# Residue swaps on a minibinder for a DUF4397 domain-containing protein

The target is a DUF4397 domain-containing protein from Phaeodactylibacter, and the sequence shown may be one domain of it.

Target sequence: MKKVLAFALLATITACDTSEDSVLPGHDGAALRITNISDFVITALKVIPGGGGSQVFENIAPGATTAYLPFDFIYSYAYLEAIVEGDTLVLQPIDYVGATAYDSGAYTYLVQISGDTVPESISIEFKED

Starting binder, the first parent: GRVIVRLDLSDFPSVEAAIAFAQREYRRAVAGIPRFRPEREQASYAIRRGRLTADFRYEDLSQ

Structure prediction before any mutation:
Amino acid sequence: MKKVLAFALLATITACDTSEDSVLPGHDGAALRITNISDFVITALKVIPGGGGSQVFENIAPGATTAYLPFDFIYSYAYLEAIVEGDTLVLQPIDYVGATAYDSGAYTYLVQISGDTVPESISIEFKED
Amino acid sequence: GRVIVRLDLSDFPSVEAAIAFAQREYRRAVAGIPRFRPEREQASYAIRRGRLTADFRYEDLSQ
């Protein structure tokens, strides 16, 4: 029985395709995904990077990474509105003066929810993929 | 440095209005700091049981 060999070939082909290609084929803009680096479930996360668009990521388990969603552009920071344990956490930019607008490529916001017993604050780390 | 603003959302027509008020209070609190630098480009807000808590962090580069 060599069915395992056939599946391994399929996985190898998939791995060869990912290094240089657009993560959202046909999209003329930036692609953004979320990694929840916290121990909290993020029930909903609205992301608005200034005028670059608006997207909602849903049900992000601790340690999970979402699919990419399209934006016209993003910044290394953004307005975030998270629902965590029924509470709302907001990350609000002061402004975008002097910030770089990324209008192509693939990126990850590493979203941290901090707090002892309840979620108290939200922050991000920006990662170019 | 750190500025914490706590607001009762019943005093505001919206969450957005409360956030804007908190930002104005922050700007007023730091306006007299000659070598002020915000620690981050963003501020975090927690909304729980009708209350908003804003947490602003900055550096005072004065000696």
């Amino acid at each position: 029985m060599k069915k395992v060999l056939a599946f391994a070939l399929l996985a190898t082909i998939t791995a060869c395709d990912t290094s240089e290609d657009s993560v959202l084929p046909g999209h003329d803009g930036a692609a953004l995904r979320i990694t929840n680096i916290s121990d909290f479930v993020i029930t909903a996360l609205k992301v608005i990077p200034g005028g670059g668009g608006s997207q909602v990521f849903e049900n992000i388990a601790p340690g999970a990474t979402t699919a990419y969603l399209p934006f016209d552009f993003i910044y290394s920071y953004a307005y975030l509105e998270a629902i965590v344990e029924g509470d709302t956490l907001v990350l609000q930019p002061i402004d975008y003066v002097g910030a770089t607008a990324y209008d192509s490529g693939a990126y990850t916001y590493l979203v941290q929810i901090s707090g002892d017993t309840v979620p108290e604050s939200i922050s991000i780390e920006f990662k170019e993929d | 440095g750190r500025v914490i603003v706590r607001l009762d959302l019943s005093d505001f027509p919206s969450v957005e209005a409360a956030i804007a008020f908190a930002q104005r209070e922050y700007r007023r609190a730091v306006a007299g700091i000659p070598r002020f630098r915000p620690e981050r480009e963003q501020a975090s807000y927690a909304i729980r049981r009708g209350r908003l808590t804003a947490d602003f962090r900055y550096e005072d580069l004065s000696q």

Every structure and every binding effect described here is computed; nothing has been measured.

## Alanine 46 to serine

Should alanine 46 to serine go into the affinity-maturation round?

Result: Optional; predicted binding seems unaffected, and the parent keeps Ala46. This residue sits in the binder's strand 3, where it only grazes the target's Thr88, Leu89 and Glu120. Ser46 makes the same glancing contacts. The swap adds one small polar group, which probably changes too little to matter.

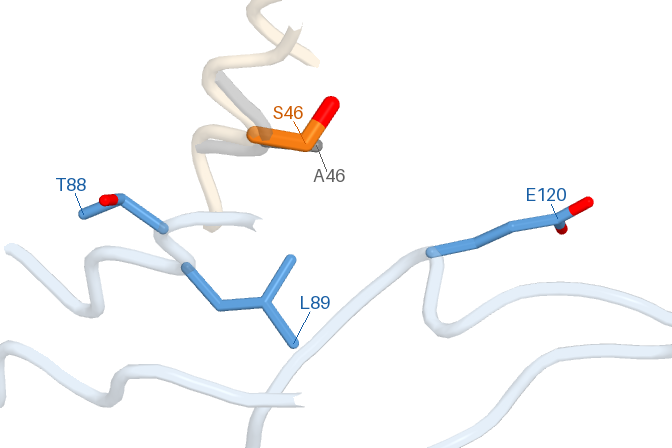
Alanine 46 to serine, with the old side chain in gray, the new one in orange and the target's Thr88, Leu89 and Glu120 in blue. The close-ups each come from a single predicted structure, whose polar contacts are dashed; the text counts only contacts that most of the models share.

## Glutamine 23 to phenylalanine

We are deciding which designs to keep: should the glutamine 23 to phenylalanine variant bind the target worse than the parent?

Result: Yes, it is predicted to bind worse, so Gln23 stays. Gln23 lies in the binder's helix 1 and has no steady contact with the target. The model doesn't place Phe23 reliably, so the contacts leave the drop unexplained. A large aromatic ring without a settled partner may simply be a poor fit here.

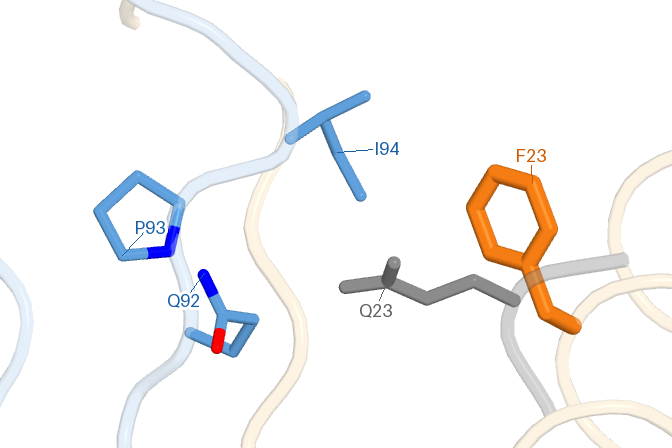
Glutamine 23 to phenylalanine, near the target's Gln92, Pro93 and Ile94.

## Glutamate 41 to alanine, glutamine 42 to glutamate, alanine 43 to isoleucine, serine 44 to glycine

What do these four swaps together do to the binder's affinity for the target?

Result: They lower it, by prediction, and the parent is unchanged. In the parent, Glu41, in a loop, lies against the target's Tyr77 and pairs backbone to backbone with Ile94. Next to it in strand 3, Gln42 rests on Tyr77, Leu91 and Pro93, and its side chain hydrogen-bonds to the backbone of Ala78. Ala43 pairs with Gln92 through the backbone, while Ser44 touches Ser121 and its side chain bonds to the backbone of Ile122. None of the four new residues is placed reliably, and the variant can't show which swap does the harm.

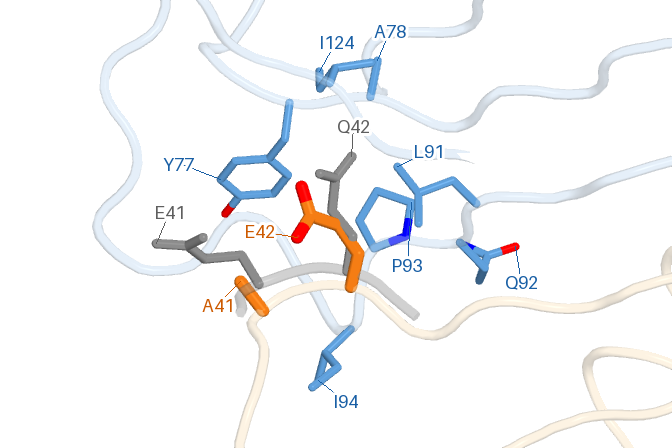
Glutamate 41 to alanine and glutamine 42 to glutamate, with the target's Tyr77, Ala78, Leu91, Gln92, Pro93, Ile94 and Ile124.

## Alanine 43 to valine

Where does the alanine 43 to valine variant stand relative to the parent in binding the target?

Result: Behind the parent, by prediction, so Ala43 stays. Ala43 is in strand 3, and its backbone hydrogen-bonds with the backbone of the target's Gln92. The model gives no dependable position for Val43. Valine is bulkier, and the likely problem is that this close strand pairing has little room for extra size.

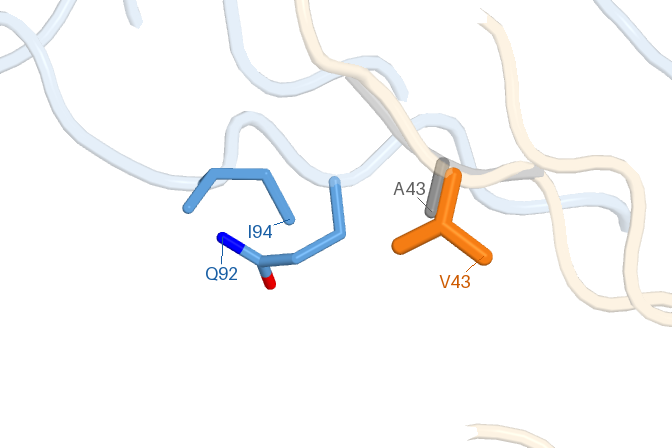
Alanine 43 to valine, beside the target's Gln92 and Ile94.

## Isoleucine 47 to proline

If isoleucine 47 were changed to proline, would the result be a stronger or weaker binder?

Result: Stronger, and by a large predicted margin; this variant becomes the parent. Ile47 sits in the loop after strand 3 and pairs backbone to backbone with the target's Thr88. Pro47 gives up that bond and rests against Val90 instead. The whole binder also shifts: Ile19 and Gln23 now reach Ile94 and Arg40 reaches Tyr77, while Glu41 and Gln42 leave Tyr77 and Tyr45 leaves Gln92. Proline's rigid ring may hold the loop in a shape that favors this new placement.

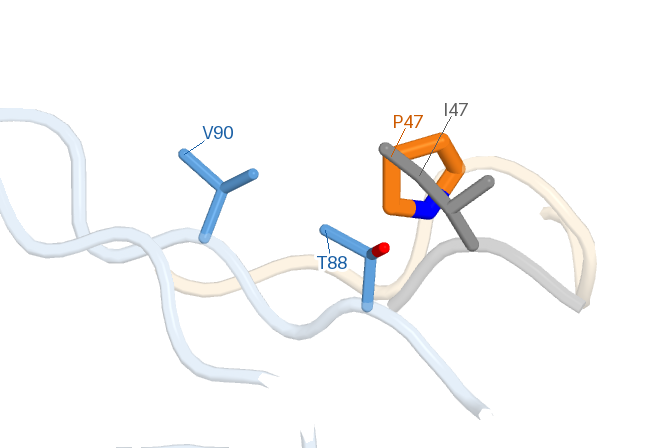
Isoleucine 47 to proline, with the target's Thr88 and Val90.

## Arginine 48 to threonine

Is arginine 48 to threonine a favourable change for binding the target?

Result: Neutral; the prediction is neither favourable nor harmful, and Arg48 stays. From its loop, Arg48 forms a salt bridge with the target's Asp87, and its side chain hydrogen-bonds to the backbone of Gly86. Thr48 is short and uncharged, and only brushes Asp87. Elsewhere, Arg49 leaves Val118 and Arg51 loses its salt bridge with Glu120. The contacts don't explain why these losses cost so little.

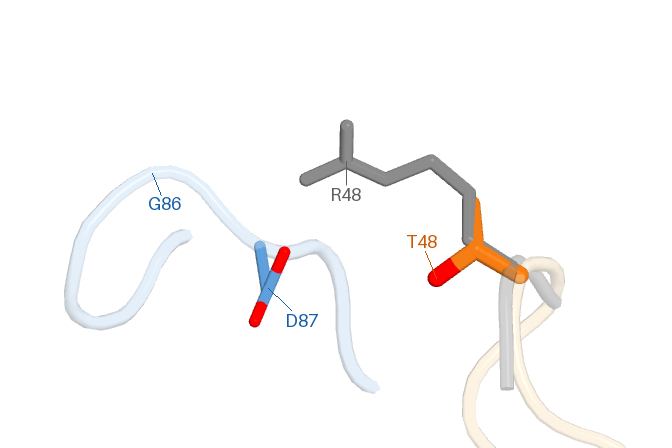
Arginine 48 to threonine, near the target's Gly86 and Asp87.

## Proline 47 to leucine

Should proline 47 to leucine go into the affinity-maturation round?

Result: No; it is predicted to undermine binding badly, and the parent keeps Pro47. Pro47 rests on the target's Val90, whereas the position of Leu47 can't be read with confidence. Leucine is greasy too, so the benefit of proline probably lies in its rigidity more than in its oiliness.

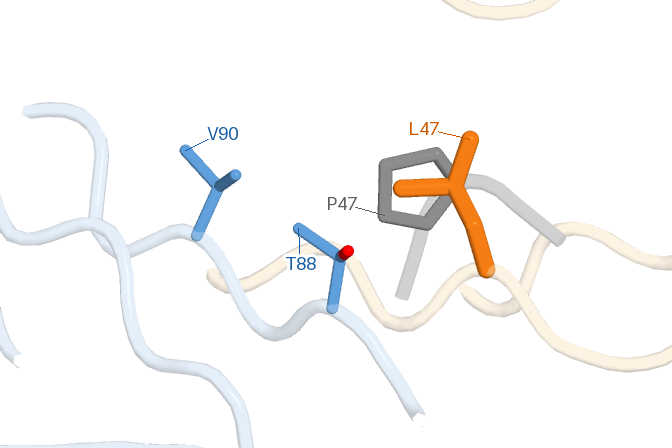
Proline 47 to leucine, with the target's Thr88 and Val90.

## Glutamate 41 to arginine

Should the glutamate 41 to arginine variant bind the target worse than the parent?

Result: No, it is predicted to bind better, and it becomes the parent. Glu41 pairs with the backbone of the target's Ile94 and lies against that residue, but it also places a negative charge close to negative Asp95. Arg41 keeps both contacts with Ile94 and forms a salt bridge with Asp95, though Ile19 leaves Ile94. Removing the clash of like charges is the likely gain.

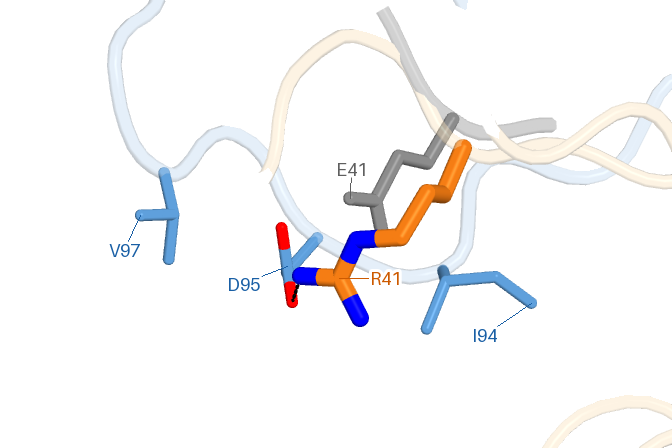
Glutamate 41 to arginine, with the target's Ile94, Asp95 and Val97.

## Proline 38 to alanine, serine 44 to glutamine, tyrosine 45 to phenylalanine, proline 47 to leucine

What does this set of four swaps do to the binder's affinity for the target?

Result: It lowers the predicted affinity greatly, so the parent stands. In strand 2, Pro38 grazes the target's Val97, and Ala38 grazes Ile94 instead. In strand 3, Gln44 still reaches Ser121 and the backbone of Ile122 and adds Leu91, but loses the bond to the backbone of Val90. Phe45 keeps Tyr45's backbone pairing and contact with Val90, and adds Gln92. Leu47 swaps contact with Val90 for a backbone bond with Thr88. The binder shifts, and Arg49 loses its salt bridge with Asp87. Leucine 47 alone is already predicted to be far worse in an earlier parent, so it may account for much of the drop; the other swaps can't be judged.

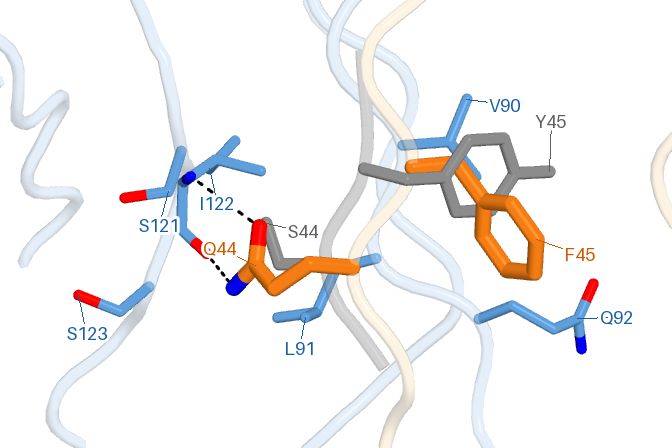
Serine 44 to glutamine and tyrosine 45 to phenylalanine, with the target's Val90, Leu91, Gln92, Ser121, Ile122 and Ser123.

## Alanine 46 to glycine

Where does the alanine 46 to glycine variant stand relative to the parent in binding the target?

Result: Behind the parent, by prediction, and Ala46 stays. Gly46 grazes the same target residues as before: Thr88, Leu89 and Glu120. Around it, Ile19 gains Ile94, while Pro47 leaves Val90 and Arg49 loses its salt bridge with Asp87. Glycine is more flexible than alanine, which may loosen strand 3.

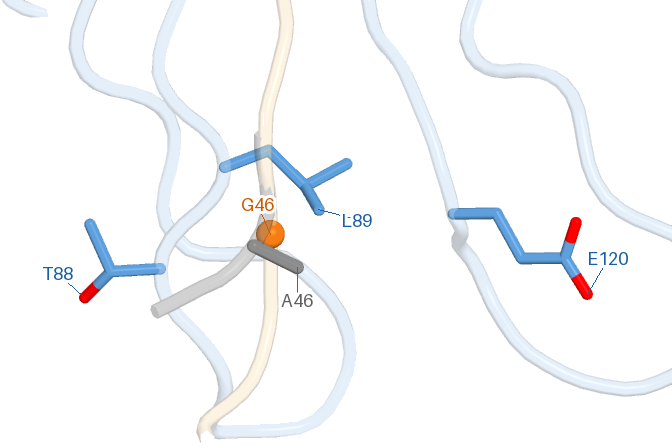
Alanine 46 to glycine, beside the target's Thr88, Leu89 and Glu120.

## Serine 44 to tyrosine, tyrosine 45 to tryptophan, proline 47 to serine, phenylalanine 56 to tryptophan

If these four swaps were made together, would the result be a stronger or weaker binder?

Result: Much weaker, by prediction; the parent is unchanged. The parent's Ser44 touches the target's Ser121, and its side chain bonds to the backbones of Val90 and Ile122. Tyr45 pairs with and covers Val90, Pro47 rests on Thr88 and Val90, and Phe56, in strand 4, lies against Ile94. None of the replacements is placed reliably. Three of them add bulk or replace the proline, but the variant can't separate their effects.

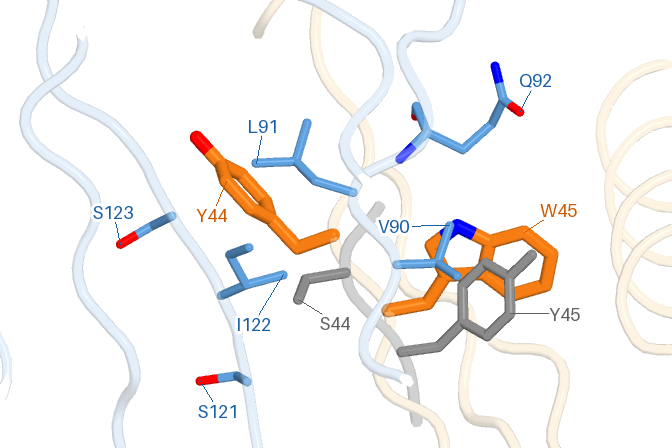
Serine 44 to tyrosine and tyrosine 45 to tryptophan, with the target's Val90, Leu91, Gln92, Ser121, Ile122 and Ser123.

## Tyrosine 45 to arginine

Is tyrosine 45 to arginine a favourable change for binding the target?

Result: No, it is predicted to be strongly unfavourable, so Tyr45 stays. Arg45 keeps the strand's backbone pairing with the target's Val90 and still lies against that residue. The variant even gains a salt bridge from Arg57 to Glu125 and a bond from Arg40's side chain to the backbone of Ser76, while Pro47 leaves Val90. The likely cost is putting a charge, in place of an aromatic ring, against greasy valine.

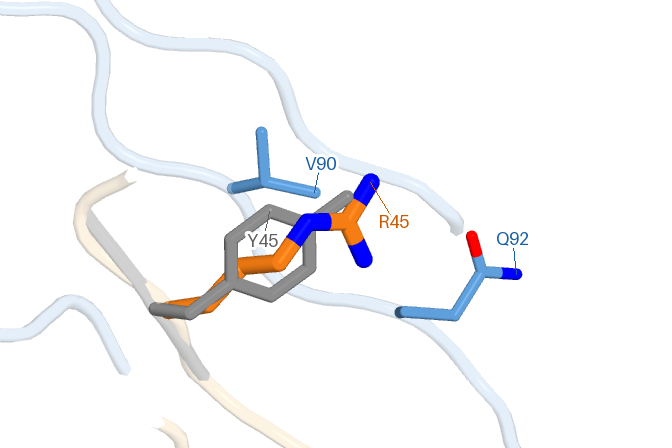
Tyrosine 45 to arginine, with the target's Val90 and Gln92.

## Arginine 48 to glutamine

Should arginine 48 to glutamine go into the affinity-maturation round?

Result: Optional; predicted binding seems unaffected, and Arg48 stays. Gln48 gives up the salt bridge with the target's Asp87 and the bond to the backbone of Gly86. It still lies against Asp87, and its side chain bonds to the backbone of Thr88. Pro47 leaves Val90. The new polar contact may make up for the lost charge.

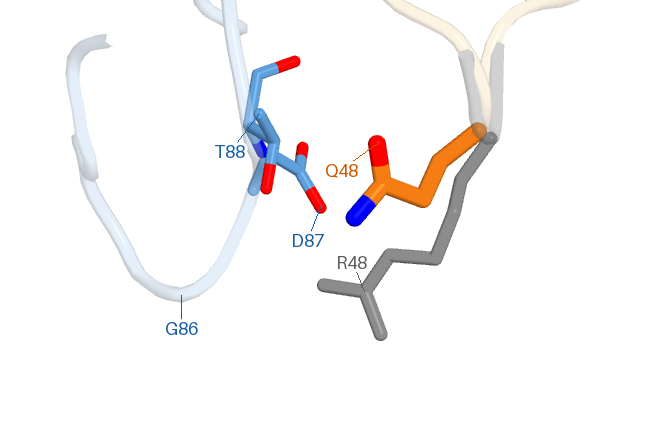
Arginine 48 to glutamine, near the target's Gly86, Asp87 and Thr88.

## Arginine 40 to methionine, alanine 43 to threonine, serine 44 to tyrosine, arginine 48 to tyrosine

Should the variant with these four swaps bind the target worse than the parent?

Result: Yes, far worse by prediction, and the parent stands. In the parent, Arg40, in the loop before strand 3, lies against the target's Tyr77. Ala43 pairs with the backbone of Gln92, Ser44 bonds to the backbones of Val90 and Ile122, and Arg48 bridges to Asp87. No new side chain has a trustworthy position, so the blame can't be divided.

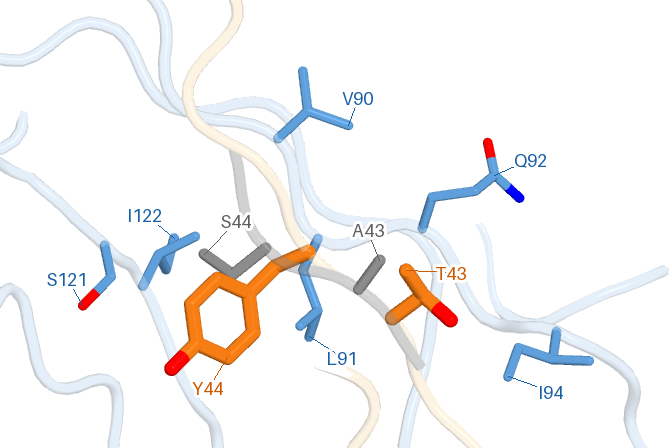
Alanine 43 to threonine and serine 44 to tyrosine, with the target's Val90, Leu91, Gln92, Ile94, Ser121 and Ile122.

## Arginine 40 to histidine

What does arginine 40 to histidine do to the binder's affinity for the target?

Result: It lowers it sharply, by prediction, so Arg40 stays. His40 still lies against the target's Tyr77. Ile19 gains Ile94, and the side chain of Arg41 gains a bond to the backbone of Val97. These contacts don't explain the size of the drop.

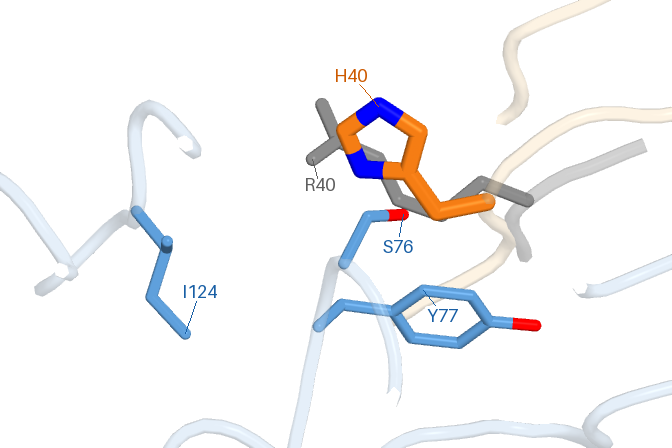
Arginine 40 to histidine, with the target's Ser76, Tyr77 and Ile124.

## Arginine 27 to glutamate, alanine 46 to serine

Where does the variant with both swaps stand relative to the parent in binding the target?

Result: Ahead of the parent, by prediction; both swaps carry forward. Residue 27, in helix 1, has no steady target contact as arginine or as glutamate. Ser46 grazes the target's Thr88, Leu89 and Glu120 just as Ala46 does, and Pro47 leaves Val90. The contacts don't explain the gain, and the pair leaves its source open.

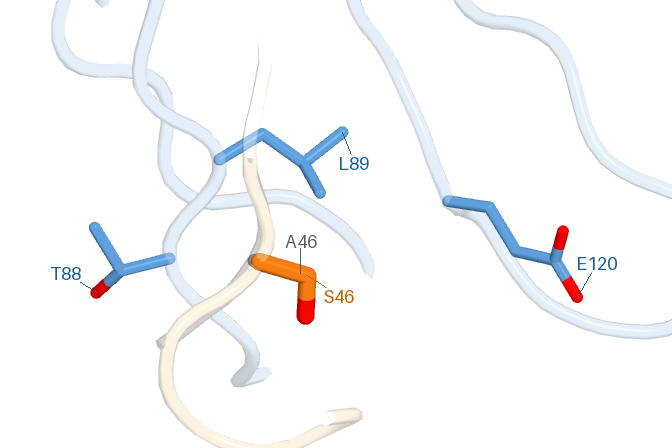
Alanine 46 to serine, beside the target's Thr88, Leu89 and Glu120.

## Aspartate 11 to arginine, phenylalanine 36 to valine, arginine 41 to glutamine, arginine 49 to threonine

If these four swaps were made, would the result be a stronger or weaker binder?

Result: Stronger, by prediction, and all four carry forward into the new parent. Residues 11, in a loop, and 36, in strand 2, have no steady target contact before or after. Gln41 keeps both contacts with the target's Ile94 but loses the salt bridge with Asp95. Thr49, in the loop after strand 3, gives up Arg49's salt bridge with Asp87 and only grazes Val118, Pro119 and Glu120. Meanwhile Arg40 gains hydrogen bonds to Ser76, and Gln42 reaches Tyr77. Those new contacts may help, but no single swap can be credited.

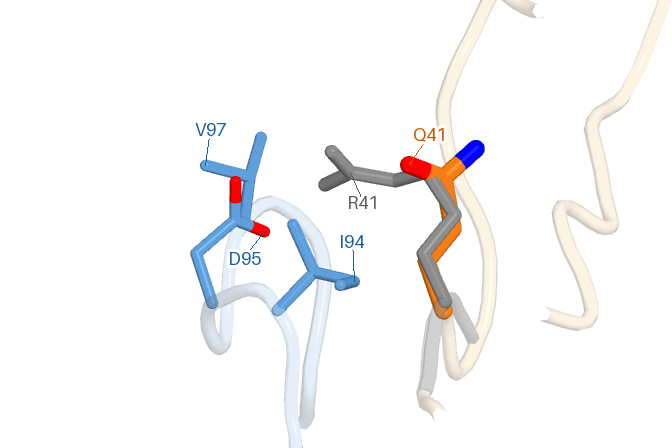
Arginine 41 to glutamine, with the target's Ile94, Asp95 and Val97.

## Threonine 49 to glycine

Is threonine 49 to glycine a favourable change for binding the target?

Result: No, it is predicted to be unfavourable, and Thr49 stays. Gly49 loses the light touch on the target's Val118, Pro119 and Glu120, and Arg48 no longer lies against Asp87. The side chains of Ser44 and Ser46 do gain bonds to the backbones of Val90 and Thr88. Glycine has no side chain and is more flexible, which may cost this loop more than those bonds return.

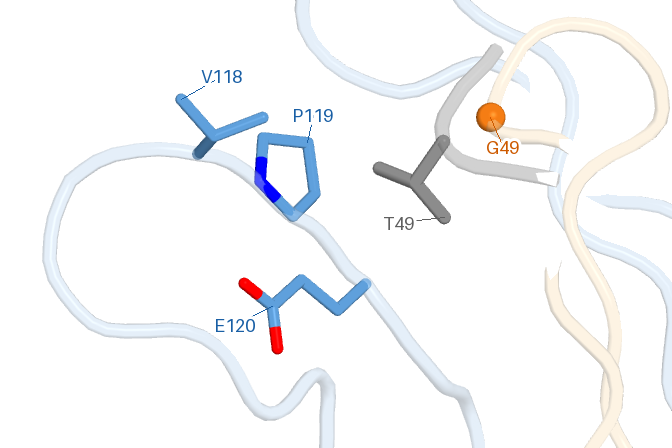
Threonine 49 to glycine, near the target's Val118, Pro119 and Glu120.

## The overall best design

The best design is the last parent, predicted to bind far better than the starting binder. It carries Arg11, Glu27, Val36, Gln41, Ser46, Pro47 and Thr49.

Final binder sequence: GRVIVRLDLSRFPSVEAAIAFAQREYERAVAGIPRVRPERQQASYSPRTGRLTADFRYEDLSQ

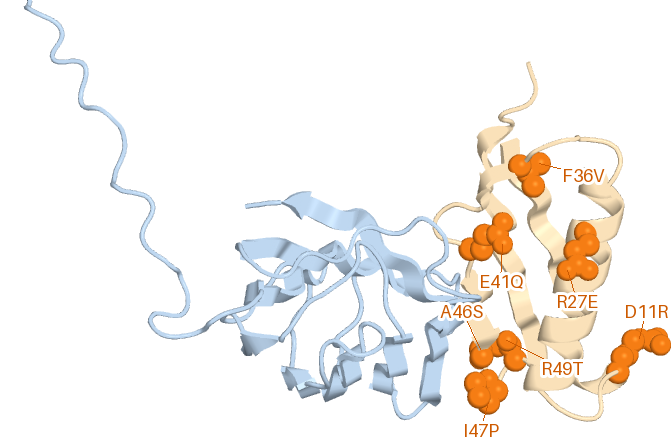
The whole final complex, with the target in pale blue, the binder in pale orange, and side chains that differ from the start as orange spheres.

## What this target wants from a binder

The predictions favor a binder that lays strand 3 along the target's strand from Thr88 to Pro93. In the final model, the backbones of Gln41, Ala43 and Tyr45 pair with Ile94, Gln92 and Val90. Position 43 wants a small residue: valine alone is predicted to hurt, and isoleucine and threonine appear only in groups that do worse. Position 45 favors tyrosine over arginine; phenylalanine and tryptophan are never tested alone. Serine at 44 suits its bonds to the target's backbone, though its replacements also come only in groups.

Position 47 favors proline. Leucine there is far worse, and since the final model shows no notable contact from Pro47, its value may lie in shaping the loop. At 46, alanine or serine serves, while glycine is best avoided. Position 49 favors threonine over glycine.

Charge matters by place. Near Asp95, position 41 is better without a negative charge: arginine improves on glutamate, and glutamine sits in a later, better group. Position 40 favors arginine, which in the final model bonds to Ser76 and the backbone of Ile124 and lies against Tyr77. Position 48 is forgiving, since arginine, threonine and glutamine are predicted to do about equally well, even though arginine can bridge to Asp87. Arg51, bridging to Glu120, and Phe56, against Ile94, round out the modelled interface, but neither is tested alone. On helix 1, a phenylalanine at 23 is best avoided.